Designing a nanobody against an MPN domain-containing protein

The target, an MPN domain-containing protein from Planctomycetota: MLKLEIPNDIFADMLAQARAEAPIECCGILAGSGGRVEKLYKIANAESRNDHFMMEPEQQFAAVKDIRSASLDMLAIYHSHPETPARPSAEDIRLALTPGVVYLIVSLHGSNGGLAVKGFQIEDGNVTEVPVEVLQK

The starting nanobody, numbered sequentially like the target: QVQLVESGGGLVQAGDSLRLSCAASGRPFGYLSSGWFRQAPGKERERVASISYDGGSTDYADSVKGRFTISRDNAKRTLYLQMNTLKPEDTAVYYCAAWGRSGDFYWGQGTQVTVSS

Structure prediction before any mutation:
Amino acid sequence: MLKLEIPNDIFADMLAQARAEAPIECCGILAGSGGRVEKLYKIANAESRNDHFMMEPEQQFAAVKDIRSASLDMLAIYHSHPETPARPSAEDIRLALTPGVVYLIVSLHGSNGGLAVKGFQIEDGNVTEVPVEVLQK
Amino acid sequence: QVQLVESGGGLVQAGDSLRLSCAASGRPFGYLSSGWFRQAPGKERERVASISYDGGSTDYADSVKGRFTISRDNAKRTLYLQMNTLKPEDTAVYYCAAWGRSGDFYWGQGTQVTVSS
């Protein structure tokens, strides 16, 4: 809510996925409680087009069930931008149907030619940046 | 808040065709990806076919490739499955499903398809 807190090992794992799947967008779900991420669900991108993502539906469904059985909340939905900045596209904004979830974008094309990770809340087309803090441990 | 209602199931002979329909109500259907799943007696539910929210991408289980075609009409809020050259192993309850990028997932109540040899 005020910020998204991601343990360093989960953050590194998410980044490894994004790099390994480039130039294809990667995606997944971050779950936890109280704004602190506890579990990463890497989900295959079922999209054949380069600038789109669609979570593989069986994996998405399994992740949602596991989140419920573990008594966690879905805190963030992430996807990567292998060749564009960490900003939601018009399509990302249009397809953001669930309030309260942070939309996390992992860009491999940051301002210094490196990594940029930014989180957003998107409600009724309105985009608000959410601070993302990587926890060192 | 999406309701999905399937129709078009029934009893047919091997080699016949059937067309399943799924009517969606509630949230705008055009923002949701959708697909068909099936569950045969004693088996796990499996994905049959999926189609992106805009119809731009489709995917099929290997067992139905070349025989089944998924399509959607967003103006009519309807998902279709054309099933050709039906086989007894296609016998199952077929479920319409829809899902968004934010983890929301909706199921229909299912329609029975029975293929006799």

Every structure and binding outcome here is a computational prediction, not a measurement.

1. With valine in place of Tyr53 in CDR2 and isoleucine in place of Ser102 in CDR3, this candidate comes out far behind the starting template in the prediction. Tyr53 hydrogen-bonds to the target's Glu91, and Ser102 to its Thr98 and Tyr103. Neither new side chain can form such bonds, and no reliable binding mode emerges.

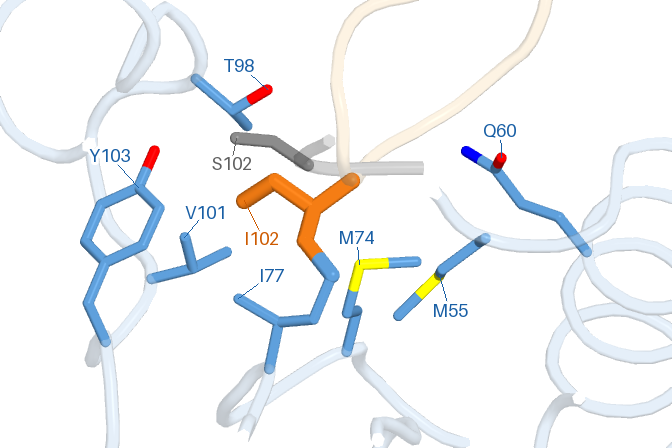
Isoleucine (orange) in place of Ser102 (gray), with target residues in blue, including Ile77, Thr98 and Tyr103. In every panel, a dashed line is a polar contact in that particular model; some don't hold up in repeat predictions, and the text doesn't count them.

2. Leucine in place of Ser102, on its own, is expected to reduce affinity sharply. Again the complex cannot be modelled with confidence. A bulky, nonpolar group probably fits poorly where the small serine nestles against the target's Thr98.

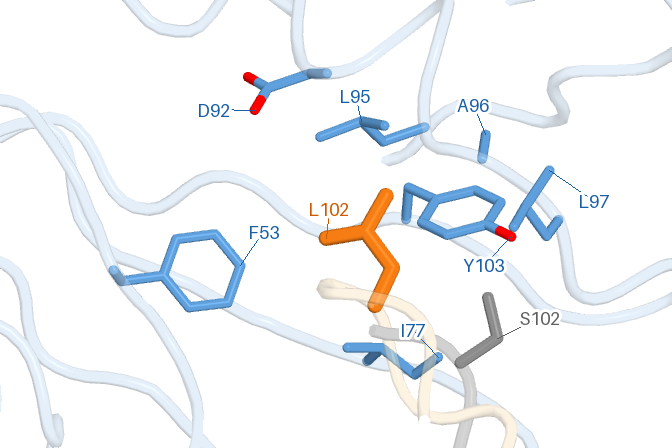
Leucine in place of Ser102, near the target's Leu95, Ala96 and Tyr103.

3. Asparagine in place of Asp54 in CDR2, with phenylalanine in place of Trp99 in CDR3, is expected to enhance affinity. Position 54 gives up a salt bridge to the target's Arg49, but the smaller ring at 99 keeps touching Pro57 and adds Met54. The binder's Asp104 also gains a backbone hydrogen bond to the target's Gln60. Either substitution could be responsible, and both enter the template.

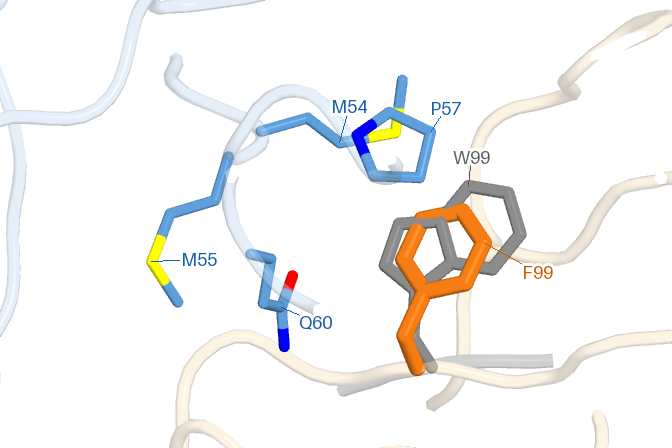
Phenylalanine in place of Trp99, near the target's Met54, Pro57 and Gln60.

4. The prediction puts tryptophan in place of Tyr31 in CDR1, plus alanine in place of Phe105 in CDR3, far behind. In the template, Tyr31 rests on the target's Arg94, Leu95 and Leu97, while Phe105 covers Pro57, Gln60 and Phe61. The candidate has no dependable pose, perhaps from crowding at one site or lost packing at the other.

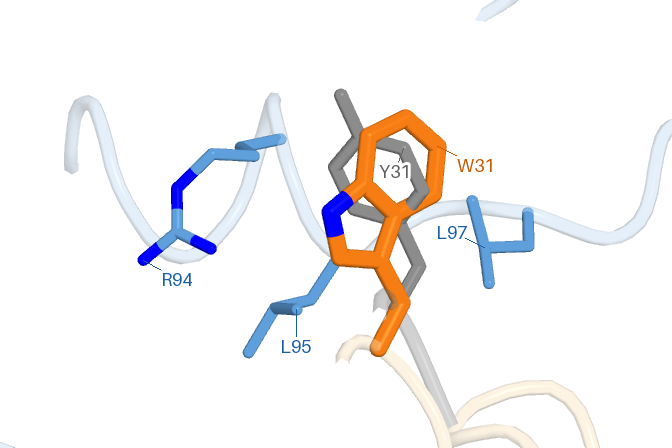
Tryptophan in place of Tyr31, near the target's Arg94, Leu95 and Leu97.

5. Phenylalanine in place of Tyr53 and threonine in place of Asp104 in CDR3 are together expected to reduce affinity greatly. Lacking a hydroxyl, ring 53 loses its hydrogen bond to the target's Glu91 and lies against Met54 instead. Thr104 drops the backbone bond to Gln60 and only grazes Thr98. Either polar loss may matter.

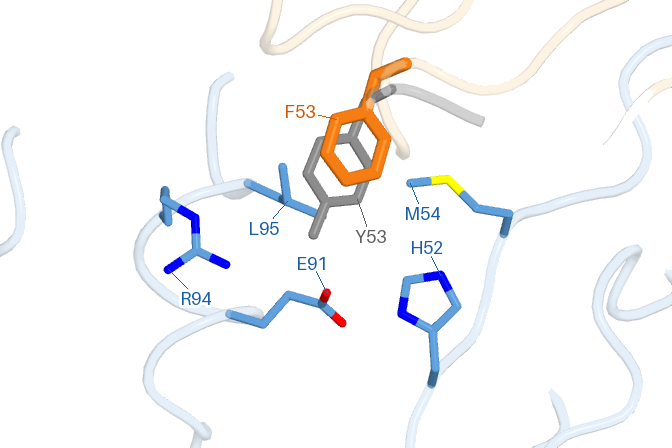
Phenylalanine in place of Tyr53, near the target's Met54, Glu91 and Leu95.

6. A candidate with lysine in place of Ser33 in CDR1 and isoleucine in place of Phe105 comes out far behind in the prediction. Ser33 sits against the target's Met54, where a long, charged chain may not fit, and isoleucine removes the ring lying on Pro57 and Phe61. No convincing pose remains to separate these effects.

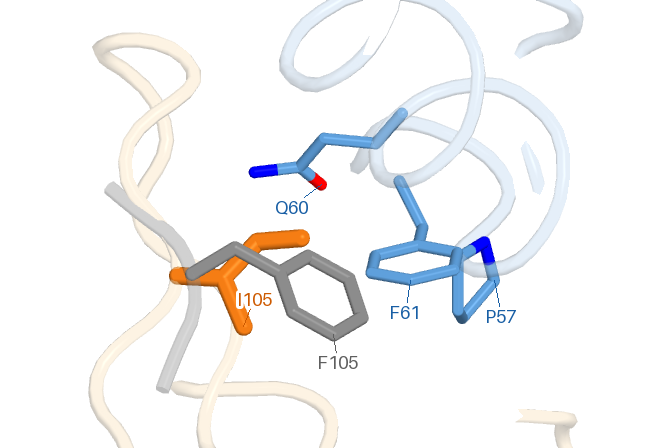
Isoleucine in place of Phe105, near the target's Pro57, Gln60 and Phe61.

7. Isoleucine in place of Phe99 and glutamate in place of Phe105 come out ahead in the prediction. The nanobody shifts: position 99 leaves the target's Met54 and Pro57 for Gln60, Phe61 and Val64, taking over some of the surface Phe105 covered. Glu105 touches Val64 and forms a salt bridge with Arg68. The pair may work by dividing the packing and charge pairing between them, and both join the template.

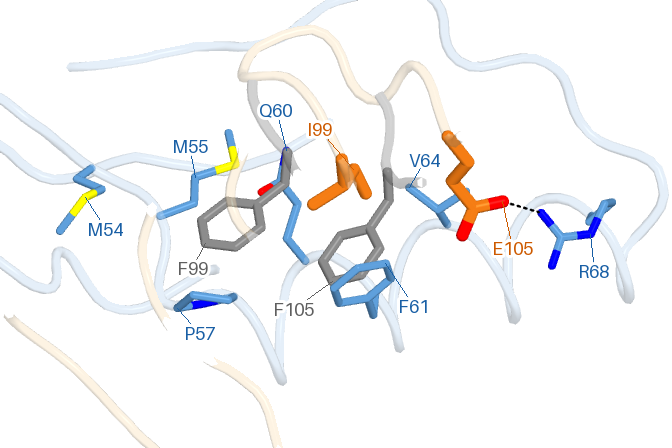
Isoleucine in place of Phe99 and glutamate in place of Phe105, near the target's Phe61, Val64 and Arg68.

8. Lysine in place of Ser57 in CDR2, with glycine in place of Ser102, is expected to leave affinity about the same. Lys57 turns a hydrogen bond with the target's Glu56 into a salt bridge. Gly102 loses the bond to Tyr103 but reaches Thr98 through its backbone. A gain may offset a loss, or small size may be what matters most at 102. The template is unchanged.

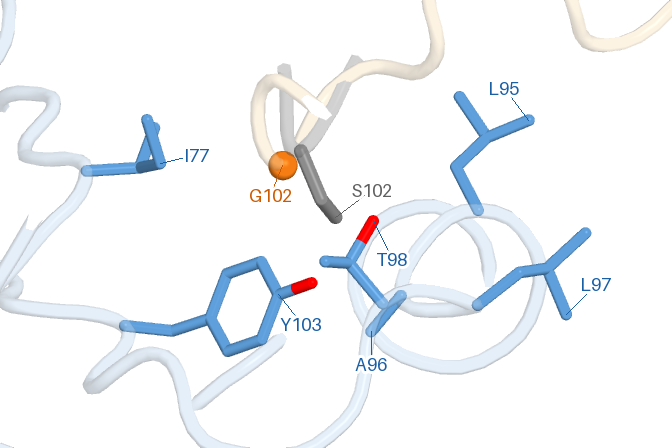
Glycine in place of Ser102, near the target's Leu97, Thr98 and Tyr103.

9. Threonine in place of Ser33 comes out behind in the prediction. It keeps serine's contact with the target's Pro57, adds Phe61 and hydrogen-bonds to Gln60. However, the binder's Ser50 and Ser52 lose their packing on Glu58 and Pro57 respectively, so even an extra methyl group may disturb the surrounding fit.

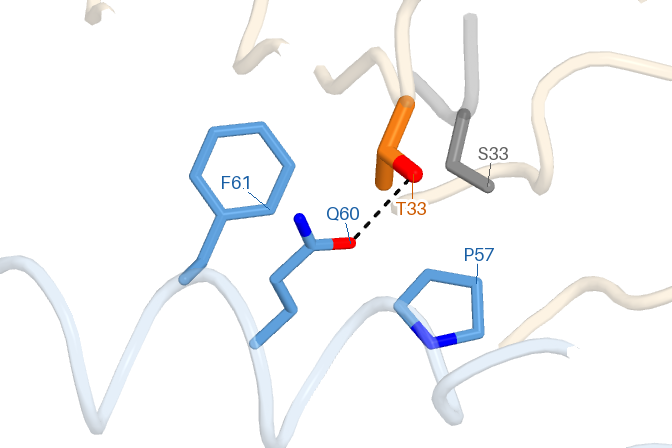
Threonine in place of Ser33, near the target's Pro57, Gln60 and Phe61.

10. Reduced affinity is expected with methionine in place of Ser34 in CDR1 and phenylalanine in place of Ile99. Ser34 only brushes the target's Phe61, and methionine finds no lasting partner. Phe99 touches Pro57 and Gln60 but gives up Phe61 and Val64. This suggests isoleucine better suits the shifted pose, though Met34 may share the blame.

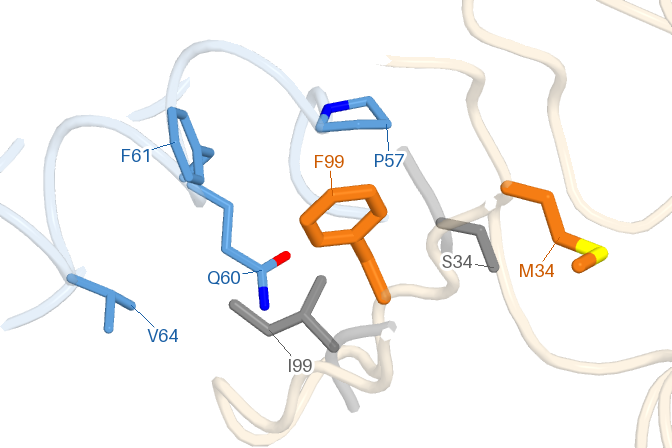
Phenylalanine in place of Ile99 and methionine in place of Ser34, near the target's Pro57, Phe61 and Val64.

11. Aspartate in place of Tyr31 is expected to enhance affinity. Since the shift, the tyrosine has packed only on the target's Leu95. Aspartate keeps that contact and adds a salt bridge to Arg94, a likely source of the gain, while the binder's Tyr53 picks up a hydrogen bond to the target's Glu47. This candidate becomes the template.

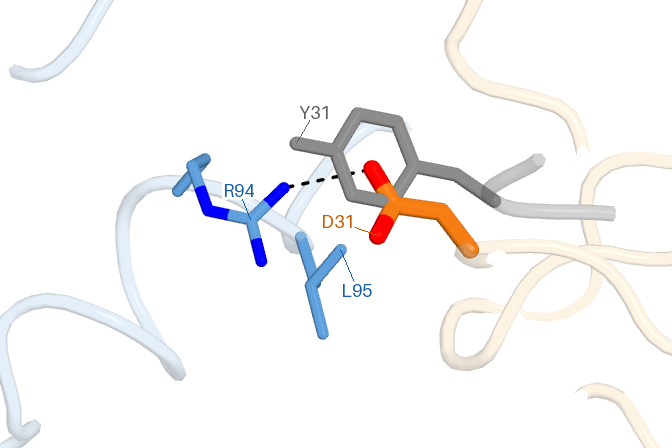
Aspartate in place of Tyr31, beside the target's Arg94 and Leu95.

12. Leucine in place of Ser33 falls far behind in the prediction. Serine lies against the target's Pro57, whereas leucine yields no trustworthy pose. Together with the threonine and lysine candidates, this suggests there is little room here, whatever the chemistry.

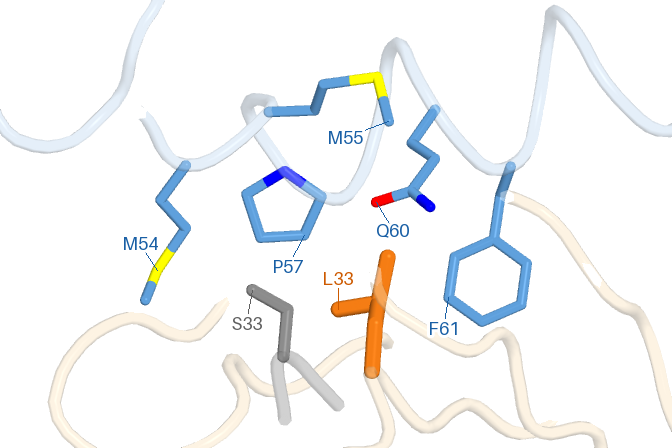
Leucine in place of Ser33, near the target's Met54, Pro57 and Gln60.

13. With methionine in place of Arg101 in CDR3, affinity is expected to drop steeply. Arginine forms salt bridges with the target's Glu91 and Asp92 and hydrogen-bonds to the backbone of Phe53. Methionine still packs against Phe53 and Leu95 but makes none of those bonds, so the charged tip appears to be what this acidic site needs.

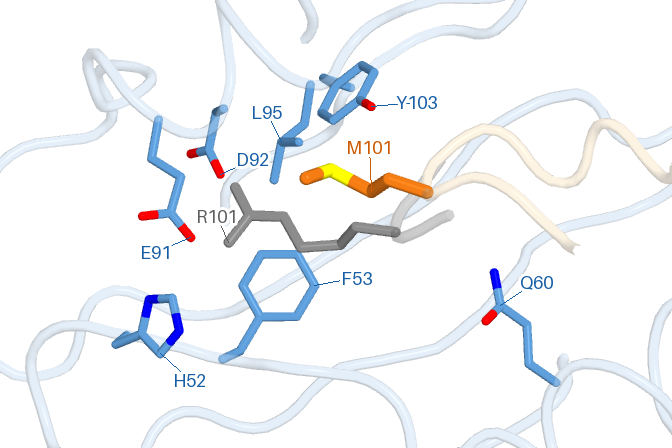
Methionine in place of Arg101, near the target's Phe53, Glu91 and Asp92.

14. Asparagine in place of Ser57 and isoleucine in place of Arg101 land far behind in the prediction. Asn57 trades the hydrogen bond to the target's Glu56 for contact with Ala46. Ile101, like methionine, touches Phe53 and Leu95 without pairing with the acids. Losing arginine is probably enough to explain the result, although Asn57 may contribute.

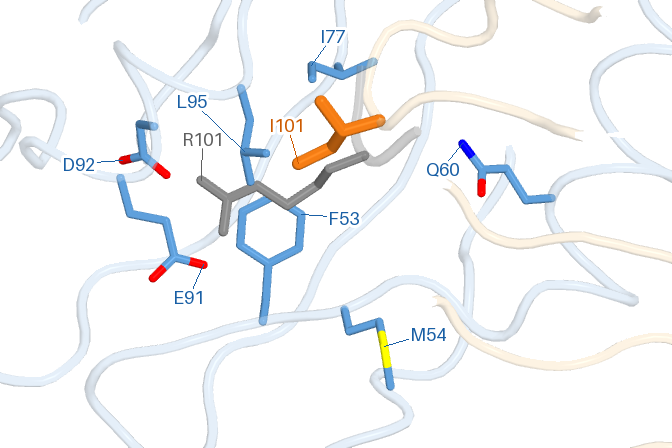
Isoleucine in place of Arg101, near the target's Phe53, Glu91, Asp92 and Leu95.

15. Leucine in place of Ser102, with valine in place of Glu105, is expected to reduce affinity substantially. In this template, Ser102 hydrogen-bonds to the target's backbone at Leu95, Leu97 and Thr98. Leucine offers only packing, against Thr98, Val101 and Tyr103. Val105 touches the target's Val64 but cannot pair with Arg68, so polar anchors vanish at both positions.

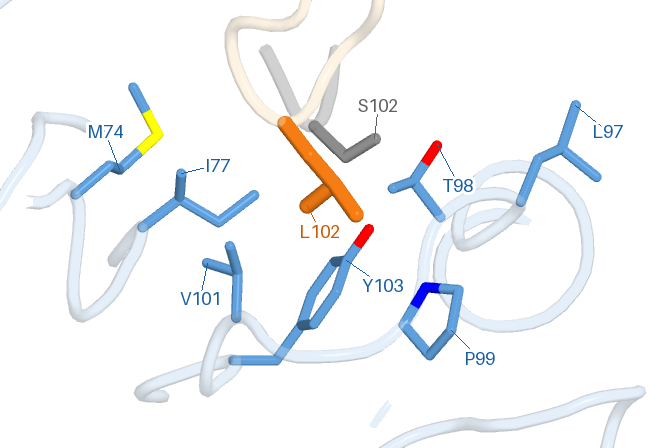
Leucine in place of Ser102, near the target's Thr98, Val101 and Tyr103.

16. Lysine in place of Asn54, with leucine in place of Ser102, comes out far behind in the prediction. Lys54 converts a hydrogen bond with the target's Glu47 into a salt bridge, but brings positive charge close to Arg49. Leu102 packs broadly, reaching the target's Ile77, yet again forfeits serine's hydrogen bonds. Given its earlier showing alone, leucine is the likelier cause.

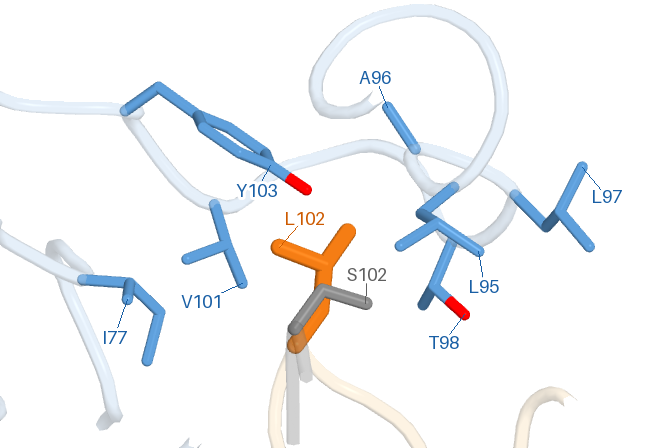
Leucine in place of Ser102, near the target's Ile77, Ala96 and Thr98.

The best design is candidate 11, which carries Asp31, Asn54, Ile99 and Glu105. It comes out far ahead of the starting nanobody in the prediction, with a confidently modelled interface.

Its sequence: QVQLVESGGGLVQAGDSLRLSCAASGRPFGDLSSGWFRQAPGKERERVASISYNGGSTDYADSVKGRFTISRDNAKRTLYLQMNTLKPEDTAVYYCAAIGRSGDEYWGQGTQVTVSS

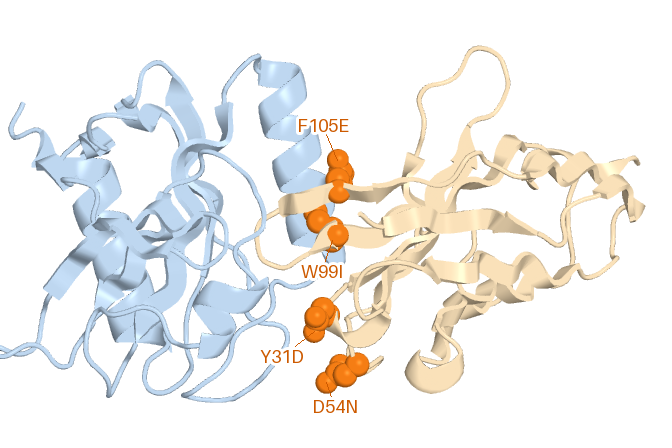
The whole final complex, with the target in pale blue, the binder in pale orange and side chains that differ from the start as orange spheres.

Against this target, the predictions favor a CDR3 anchored by polar contacts: arginine at 101 for the target's Glu91 and Asp92, and a small residue at 102, with serine able to bond to the backbone from Leu95 to Thr98. They also favor acids facing the target's arginines, Asp31 for Arg94 and Glu105 for Arg68. Glu105 arrived together with Ile99, which supplies nonpolar packing on the target's Phe61.

Binder position 33 does best as serine, close against the target's Pro57. In CDR2, Tyr53 and Asn54 hydrogen-bond to the target's Glu47, though neither was varied alone. The predictions argue against enlarging position 33, putting bulky hydrophobic side chains at 102, or exchanging the charge at 101 for nonpolar packing.